User: A binder at this site on the bacterial RNA-binding protein YhbY has to cover an acidic helix and, beside it, a patch that mixes hydrophobic and basic side chains. How can an antibody Fv suit both?

The target is: MQLAGFQRKHLKGLAHGLKPIVFVGKEGLTDPVHDAVEEALLGHELIKVRFLDFKDQRKDLAEKLAKKSQSALVGMIGHLAILYRPHPEPEHRRVELPTKKDKKEKKKDK

The starting Fv is: VH: QVQLVQSGSELKKPGASVRISCKASGYTFTSYLMNWVRQAPGQGLEWMGWIFTKSGNPTYAQAFTGRFVFSLDTSVNTAYLQINSLEAGDTAVYYCARPPPGLVTSFAYWGQGTLVTVSS VL: QSALTQPPSASGSPGQSVTISCTGTSSDVWDEAYVSWYQQHPGSAPKLIIYEDSKRPSGVPDRFSGSKSGNTASLTVSGLQAEDEADYYCSSLDVETWGVFGGGTKLTVL

This is the structural model for those sequences.
Amino acid sequence: MQLAGFQRKHLKGLAHGLKPIVFVGKEGLTDPVHDAVEEALLGHELIKVRFLDFKDQRKDLAEKLAKKSQSALVGMIGHLAILYRPHPEPEHRRVELPTKKDKKEKKKDK
Amino acid sequence: QVQLVQSGSELKKPGASVRISCKASGYTFTSYLMNWVRQAPGQGLEWMGWIFTKSGNPTYAQAFTGRFVFSLDTSVNTAYLQINSLEAGDTAVYYCARPPPGLVTSFAYWGQGTLVTVSS
Amino acid sequence: QSALTQPPSASGSPGQSVTISCTGTSSDVWDEAYVSWYQQHPGSAPKLIIYEDSKRPSGVPDRFSGSKSGNTASLTVSGLQAEDEADYYCSSLDVETWGVFGGGTKLTVL
Repeated sequence: MQLAGFQRKHLKGLAHGLKPIVFVGKEGLTDPVHDAVEEALLGHELIKVRFLDFKDQRKDLAEKLAKKSQSALVGMIGHLAILYRPHPEPEHRRVELPTKKDKKEKKKDK
Repeated sequence: QVQLVQSGSELKKPGASVRISCKASGYTFTSYLMNWVRQAPGQGLEWMGWIFTKSGNPTYAQAFTGRFVFSLDTSVNTAYLQINSLEAGDTAVYYCARPPPGLVTSFAYWGQGTLVTVSS
Repeated sequence: QSALTQPPSASGSPGQSVTISCTGTSSDVWDEAYVSWYQQHPGSAPKLIIYEDSKRPSGVPDRFSGSKSGNTASLTVSGLQAEDEADYYCSSLDVETWGVFGGGTKLTVL
């Protein structure tokens, strides 16, 4: 999944106050971890995942996790990966991504 | 509305097995994981693990990696806890519990509990 | 168990406030983890009263409040009533065990 730069910035802003709800221990990307990420994304659309180890490997693992969950890796903050995936059904979506039209309208609103 | 209805109390002898059921209603069963929680008489709550209802993959807390087995029958929206080789120390109330949407670490809906008594 | 320590008991008179603490082992994981709180009356299943550190489910009175600072979460019960006499448990994610409860606190209304 690909995101425009202003969309990444928006999602990073929304994620600022969130705490991680999925943790990746020293066993790495196990089936239970993938299941937890799937359930978390369906419920929240925007989540933080905490890596407990894997210093030099965290970004690679986060990219694998995003690929398998068909989510976007919004960014990394130290031990945290920010993942985003909109709910498959539009009526259940809770996180709104700005569009180019929304960006123009927001600038007109003082 | 979400309901979790558990099977009735059990009186067993050491060495026997027991299977506790937790029947869910009021929601899509495969959309939420199911937790199991133990409470021995006069003691606190103890998380036993969970099972992802879509995949059937269980995760057990360290203390429960042996004789305890989580399973499902999605055709009847039911989760099961089986305890093998029962010991007197397994005497407890056993709860199933479901999280709220997307928050896998909270227990929003609880079954009524199933008392298992193990005595010779 | 456990990684979460609660006082075994607490008490207060009707109308007063009582605060119950929940202290985790000092670690980055516990500092970043969400805490939930449960009330249990004798013979009944636990009931969720606080989630995500400070949020109340529908139907929980606003005299129940939660907060978290570092590795210590607090549940405050203000305007204490007789029906608040119960056992209270905190819970948080332990990434090595995926979930943990505190030892519980028996709240007595004097």

Advisor: Each substitution has to be weighed for its charge, shape and hydrogen bonding. All structures and binding effects here are computed, not measured. Numbering runs sequentially along each chain. Antibody residues carry HC or LC, for heavy or light chain, and unlabelled residues are the target's.

User: HC Tyr32 only grazes Glu39, while LC Trp98 packs against Val33. What does HC Tyr32His + LC Trp98Phe do?

Advisor: This mutant is disfavored by the calculation. It yields no reliable pose, so its contacts are unknown. The smaller ring at LC 98 may cover Val33 less well, but either substitution could be responsible.

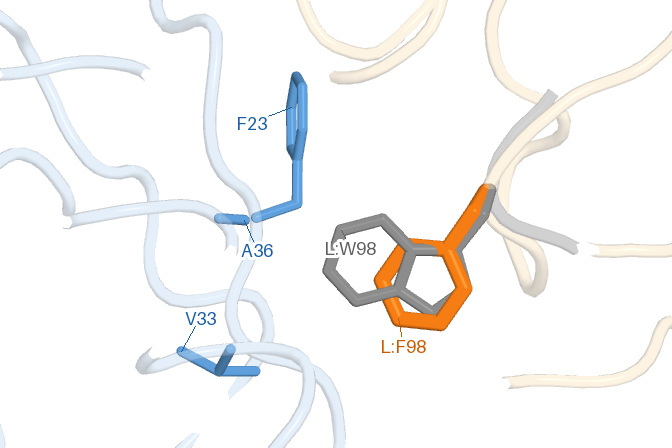
LC Trp98Phe near Phe23, Val33 and Ala36, with the old side chain in gray, the new one in orange and target residues in blue. Throughout, dashed lines are the polar contacts of just the one model drawn; the text counts only contacts that most of the models share.

User: HC Asn57 hydrogen-bonds to Asp35, and LC Asp53 forms a salt bridge with Lys19. What about HC Asn57Asp + LC Asp53Leu?

Advisor: It is predicted to bind far worse, again without a trustworthy pose. Plausibly both hurt: aspartate would set a negative charge against Asp35, and leucine cannot pair with Lys19.

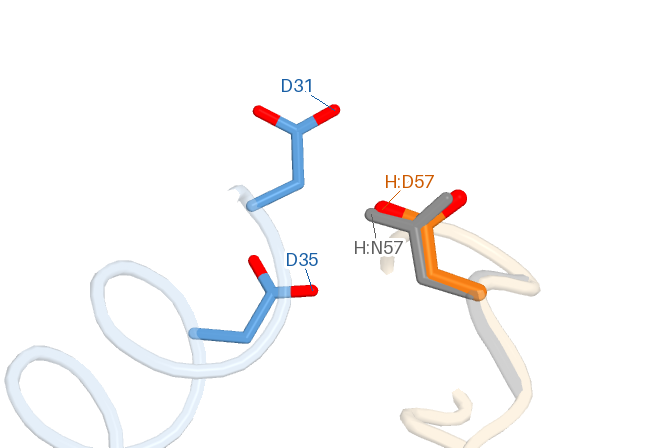
HC Asn57Asp near Asp31 and Asp35, with the mutant laid onto the earlier design's pose.

User: HC Val104 rests against Glu39, and LC Asp94 has no steady target contact. How does HC Val104Leu + LC Asp94Gly fare?

Advisor: The predicted effect is positive, and this becomes the current lead. HC Leu104 reaches Ala36 as well as Glu39. LC Gly94 makes no lasting contact, and LC Val95 stops packing on Leu52. The longer leucine may fit the helix better, though the glycine could also contribute.

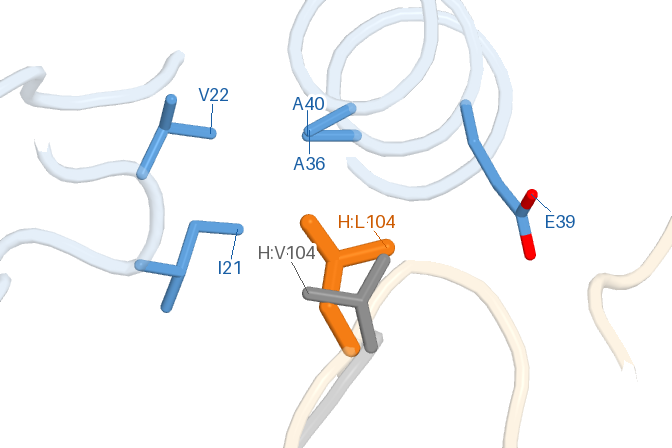
HC Val104Leu among Ile21, Val22, Ala36, Glu39 and Ala40.

User: And HC Tyr32His alone, where the tyrosine brushes Glu39?

Advisor: The calculation finds essentially no change, so the current lead stays. Histidine touches Glu39 just as lightly, and LC Asp28 gains a backbone hydrogen bond to Arg50. This points to LC Trp98Phe as the trouble in the earlier pair, although the background now differs.

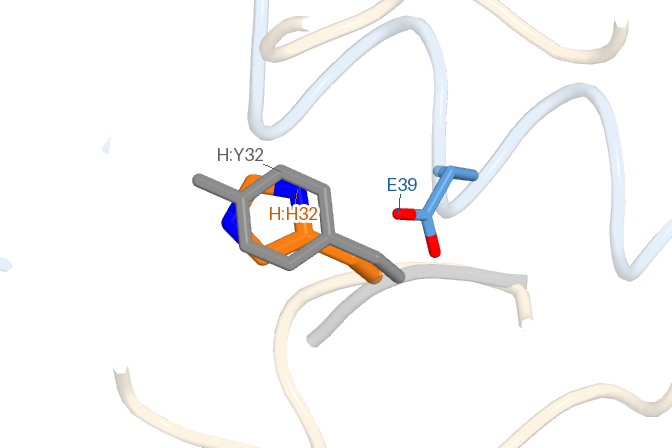
HC Tyr32His beside Glu39.

User: HC Leu33 packs on Glu39 and makes a backbone hydrogen bond to it, while LC Ala33 hardly reaches Lys19. What comes of HC Leu33Ser + LC Ala33Phe?

Advisor: The pair is favored by the calculation and joins the current lead. HC Ser33 keeps the backbone bond and adds a side-chain hydrogen bond to Glu39, and LC Phe33 packs on Phe23. HC Trp50 now lies against Pro32, Asp35 and Ala36, while HC Phe52 loses Ala36 and LC Tyr34 loses its bond to the Lys19 backbone. A hydroxyl suits a carboxylate and one ring suits another, so either substitution may carry the gain.

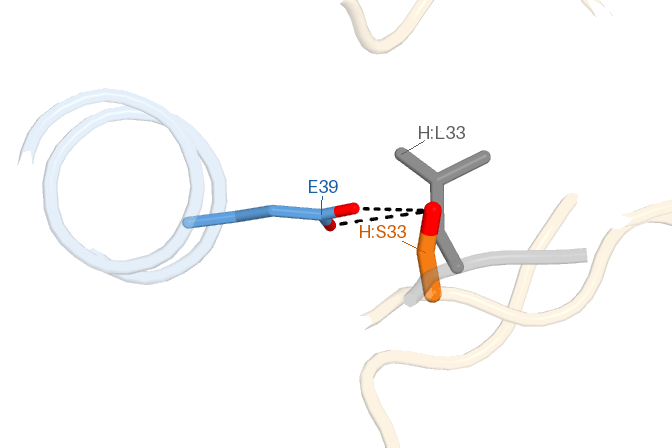
HC Leu33Ser beside Glu39.

User: LC Glu32 packs on Pro20, Phe23 and Arg50 and forms a salt bridge with that arginine. Does LC Glu32Asp matter?

Advisor: The predicted effect is neutral, and the glutamate stays. Aspartate keeps the same packing and salt bridge, which suggests that either length of acid will do.

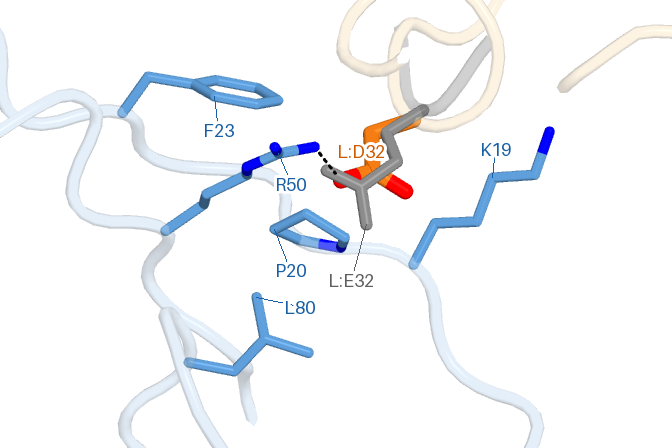
LC Glu32Asp with Lys19, Pro20, Phe23, Arg50 and Leu80.

User: LC Phe33 contacts Phe23, and LC Tyr34 lies against Lys19 and Ile21. What about LC Phe33Leu + LC Tyr34Leu?

Advisor: It is predicted to bind about as well, and is not carried forward. LC Leu33 still meets Phe23, and LC Leu34 keeps Lys19 but loses Ile21. Hydrophobic bulk seems sufficient here, even without aromatic rings.

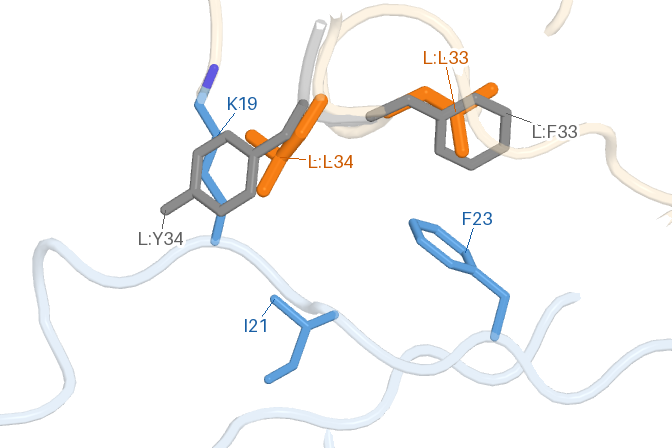
LC Phe33Leu + LC Tyr34Leu near Lys19, Ile21 and Phe23.

User: HC Tyr32 still sits at the edge of Glu39. What happens with HC Tyr32Lys?

Advisor: The calculation strongly disfavors it. Despite its opposite charge, lysine only skims Glu39 and forms no salt bridge. HC Trp50 loses Pro32, and HC Pro101 loses its backbone hydrogen bond to His44. Since histidine is tolerated, a ring here may support the neighboring loops.

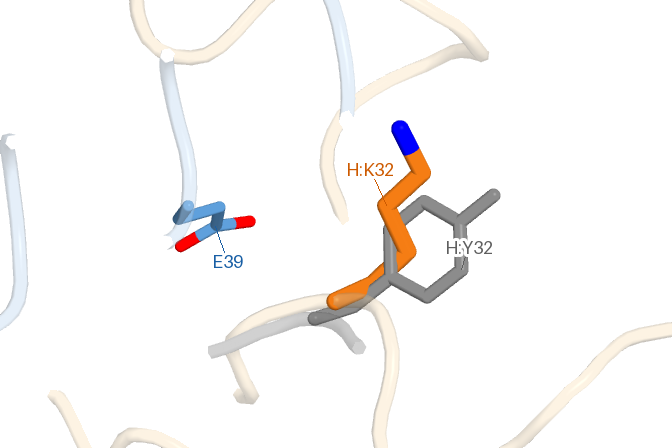
HC Tyr32Lys beside Glu39.

User: HC Gly102 lies lightly against Ile21, Glu39, Ala40, Gly43 and His44, and LC Asp53 pairs with Lys19. How about HC Gly102Val + LC Asp53Gln?

Advisor: The predicted effect is strongly negative. HC Val102 only brushes His44 and Arg94, and LC Gln53 stays near Lys19 without a salt bridge. HC Leu104 trades Ala36 for His44, the HC Pro101 bond to His44 goes, and LC Trp98 leaves Val33, although LC Tyr34 regains its bond to the Lys19 backbone. Valine may crowd a spot that suits glycine, but that cannot be separated from the lost charge pair.

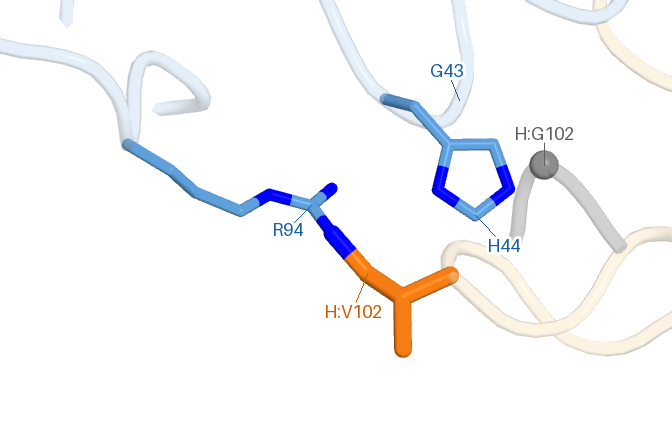
HC Gly102Val near Gly43, His44 and Arg94, with the old binder laid onto the new pose.

User: HC Asn57 bonds to Asp35, and LC Trp98 now covers Pro32, Val33 and Ala36. What is the result of HC Asn57Tyr + LC Trp98Leu?

Advisor: This mutant is predicted to bind much worse. HC Tyr57 packs on Asp31 and Pro32 instead of bonding to Asp35, and LC Leu98 has no stable hold on the target. The new packing apparently cannot replace both a hydrogen bond and the broad tryptophan ring.

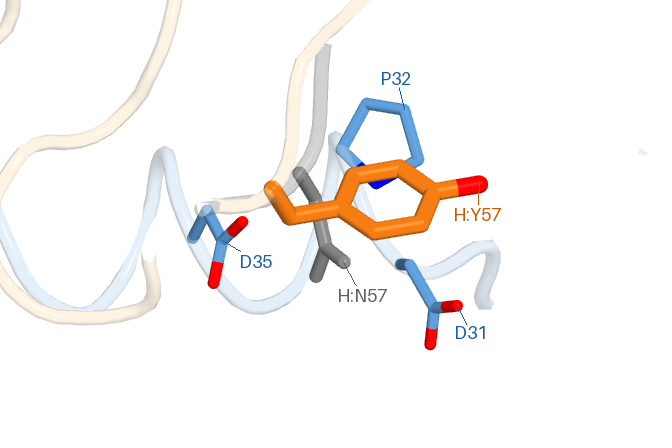
HC Asn57Tyr near Asp31, Pro32 and Asp35.

User: HC Lys54 forms a salt bridge with Glu38, and LC Phe33 sits on Phe23. What about HC Lys54Thr + LC Phe33Trp?

Advisor: It is heavily disfavored by the calculation. HC Thr54 falls out of contact, while LC Trp33 spreads over Pro20, Phe23 and Arg50. LC Tyr34 gains a bond to the Lys19 backbone, but LC Asp31 loses its backbone bond to Lys19 and HC Trp50 loses Pro32. The missing salt bridge is a likely cost, and the bulkier ring may also displace its neighbors.

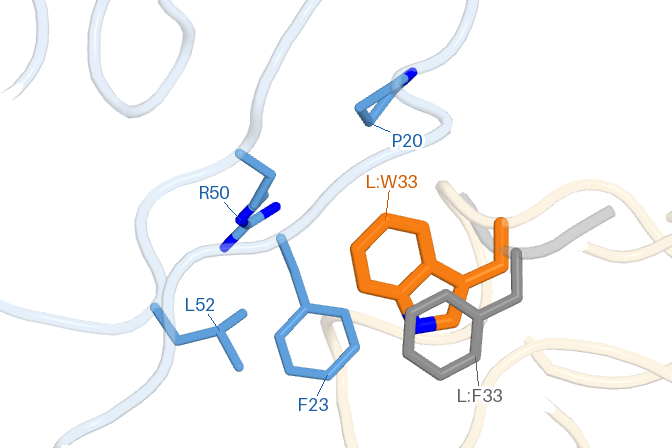
LC Phe33Trp with Pro20, Phe23, Arg50 and Leu52.

User: HC Thr105 makes no steady contact with the target. What does HC Thr105Ala do?

Advisor: It is predicted to bind better and becomes the current lead. Alanine makes no steady contact either, and HC Leu104 stops packing on Glu39, so the contacts do not explain the gain. An effect on the shape of CDR-H3 is one possibility.

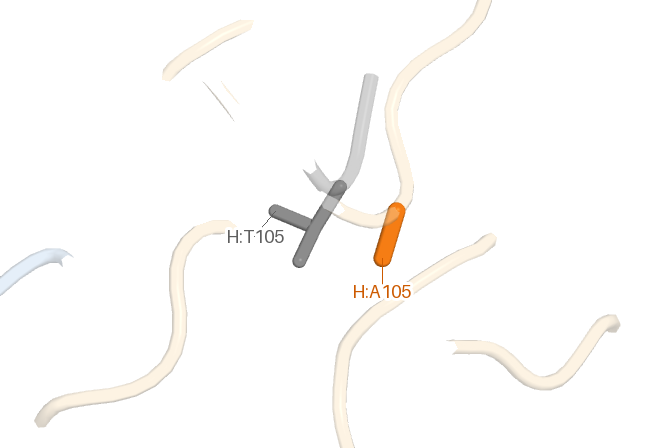
HC Thr105Ala, with no target residue close enough to be drawn.

User: HC Pro99 just touches Glu39, and LC Phe33 packs against Phe23. How does HC Pro99Val + LC Phe33Asp fare?

Advisor: The predicted effect is very negative, and no dependable pose emerges. Aspartate would put a charge against a hydrophobic ring, and losing proline may loosen CDR-H3. Either could account for it.

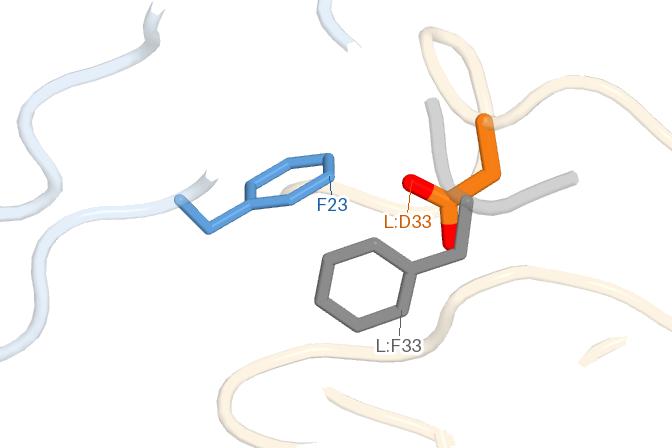
LC Phe33Asp beside Phe23.

User: LC Val29 packs on Phe23, Arg50 and Leu52, and LC Asp31 makes a backbone hydrogen bond to Lys19. What about LC Val29Asn + LC Asp31Asn?

Advisor: The calculation shows little difference, and the current lead is unchanged. LC Asn29 keeps only Leu52, and LC Asn31 merely grazes Lys19. The lost contacts seem to be dispensable.

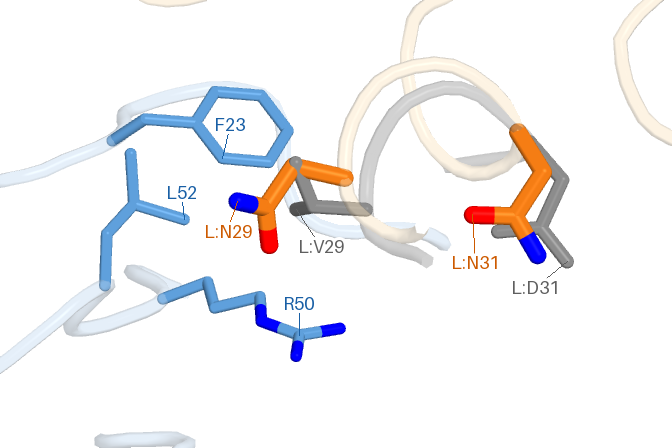
LC Val29Asn + LC Asp31Asn near Phe23, Arg50 and Leu52.

User: HC Tyr32 brushes Glu39, and LC Val95 brushes Leu52. What follows from HC Tyr32Asp + LC Val95Gly?

Advisor: Predicted binding is far worse. HC Asp32 remains at the fringe of Glu39, and LC Gly95 loses touch with the target. LC Val29 leaves Phe23 and, as with lysine at HC 32, HC Trp50 loses Pro32 and HC Pro101 loses its bond to His44. Similar losses with opposite charges suggest that the missing ring matters, though the glycine may add to the damage.

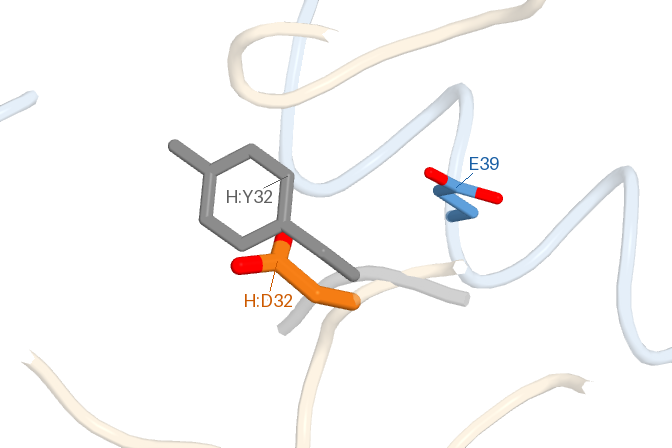
HC Tyr32Asp beside Glu39.

User: Which design comes out best overall?

Advisor: The current lead, with HC Leu33Ser + HC Val104Leu + HC Thr105Ala + LC Ala33Phe + LC Asp94Gly. It is predicted to bind far better than the starting Fv, and its interface is modelled with confidence.

Its sequence is: VH: QVQLVQSGSELKKPGASVRISCKASGYTFTSYSMNWVRQAPGQGLEWMGWIFTKSGNPTYAQAFTGRFVFSLDTSVNTAYLQINSLEAGDTAVYYCARPPPGLLASFAYWGQGTLVTVSS VL: QSALTQPPSASGSPGQSVTISCTGTSSDVWDEFYVSWYQQHPGSAPKLIIYEDSKRPSGVPDRFSGSKSGNTASLTVSGLQAEDEADYYCSSLGVETWGVFGGGTKLTVL

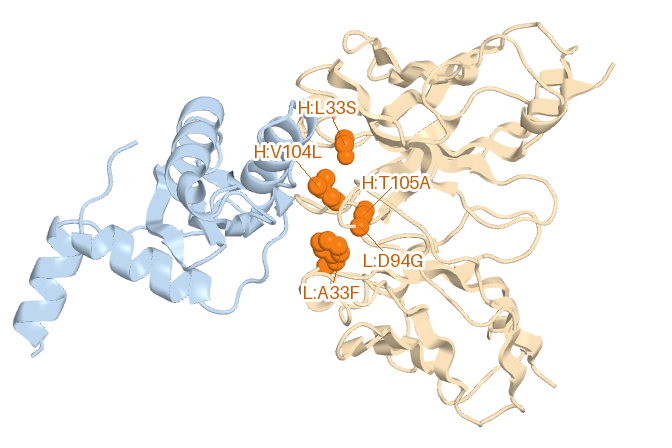
The whole final complex, with the target in pale blue, the binder in pale orange and side chains that differ from the start as orange spheres.

User: So what does this target want from a binder?

Advisor: Along the acidic helix, the predictions favor hydrogen-bond donors and a complementary charge: HC Ser33 for Glu39, HC Ser55 and HC Asn57 for Asp35, and HC Lys54 for Glu38. The nonpolar face formed by Pro32, Val33 and Ala36 takes large hydrophobic side chains, supplied by HC Trp50, LC Trp98 and HC Leu104. On the neighboring patch, they favor phenylalanine or leucine at LC 33 against Phe23, either acid at LC 32 for Arg50, and LC Asp53 for Lys19.

They also favor a ring at HC 32 and alanine over threonine at HC 105, although neither grips the target. The changes to avoid are a charged residue at HC 32, an acid facing Asp35 or Phe23, a smaller side chain at LC 98, loss of the salt bridges to Lys19 or Glu38, and replacement of HC Pro99 or HC Gly102. Most of these warnings come from paired substitutions, so the blame on any one position remains an inference.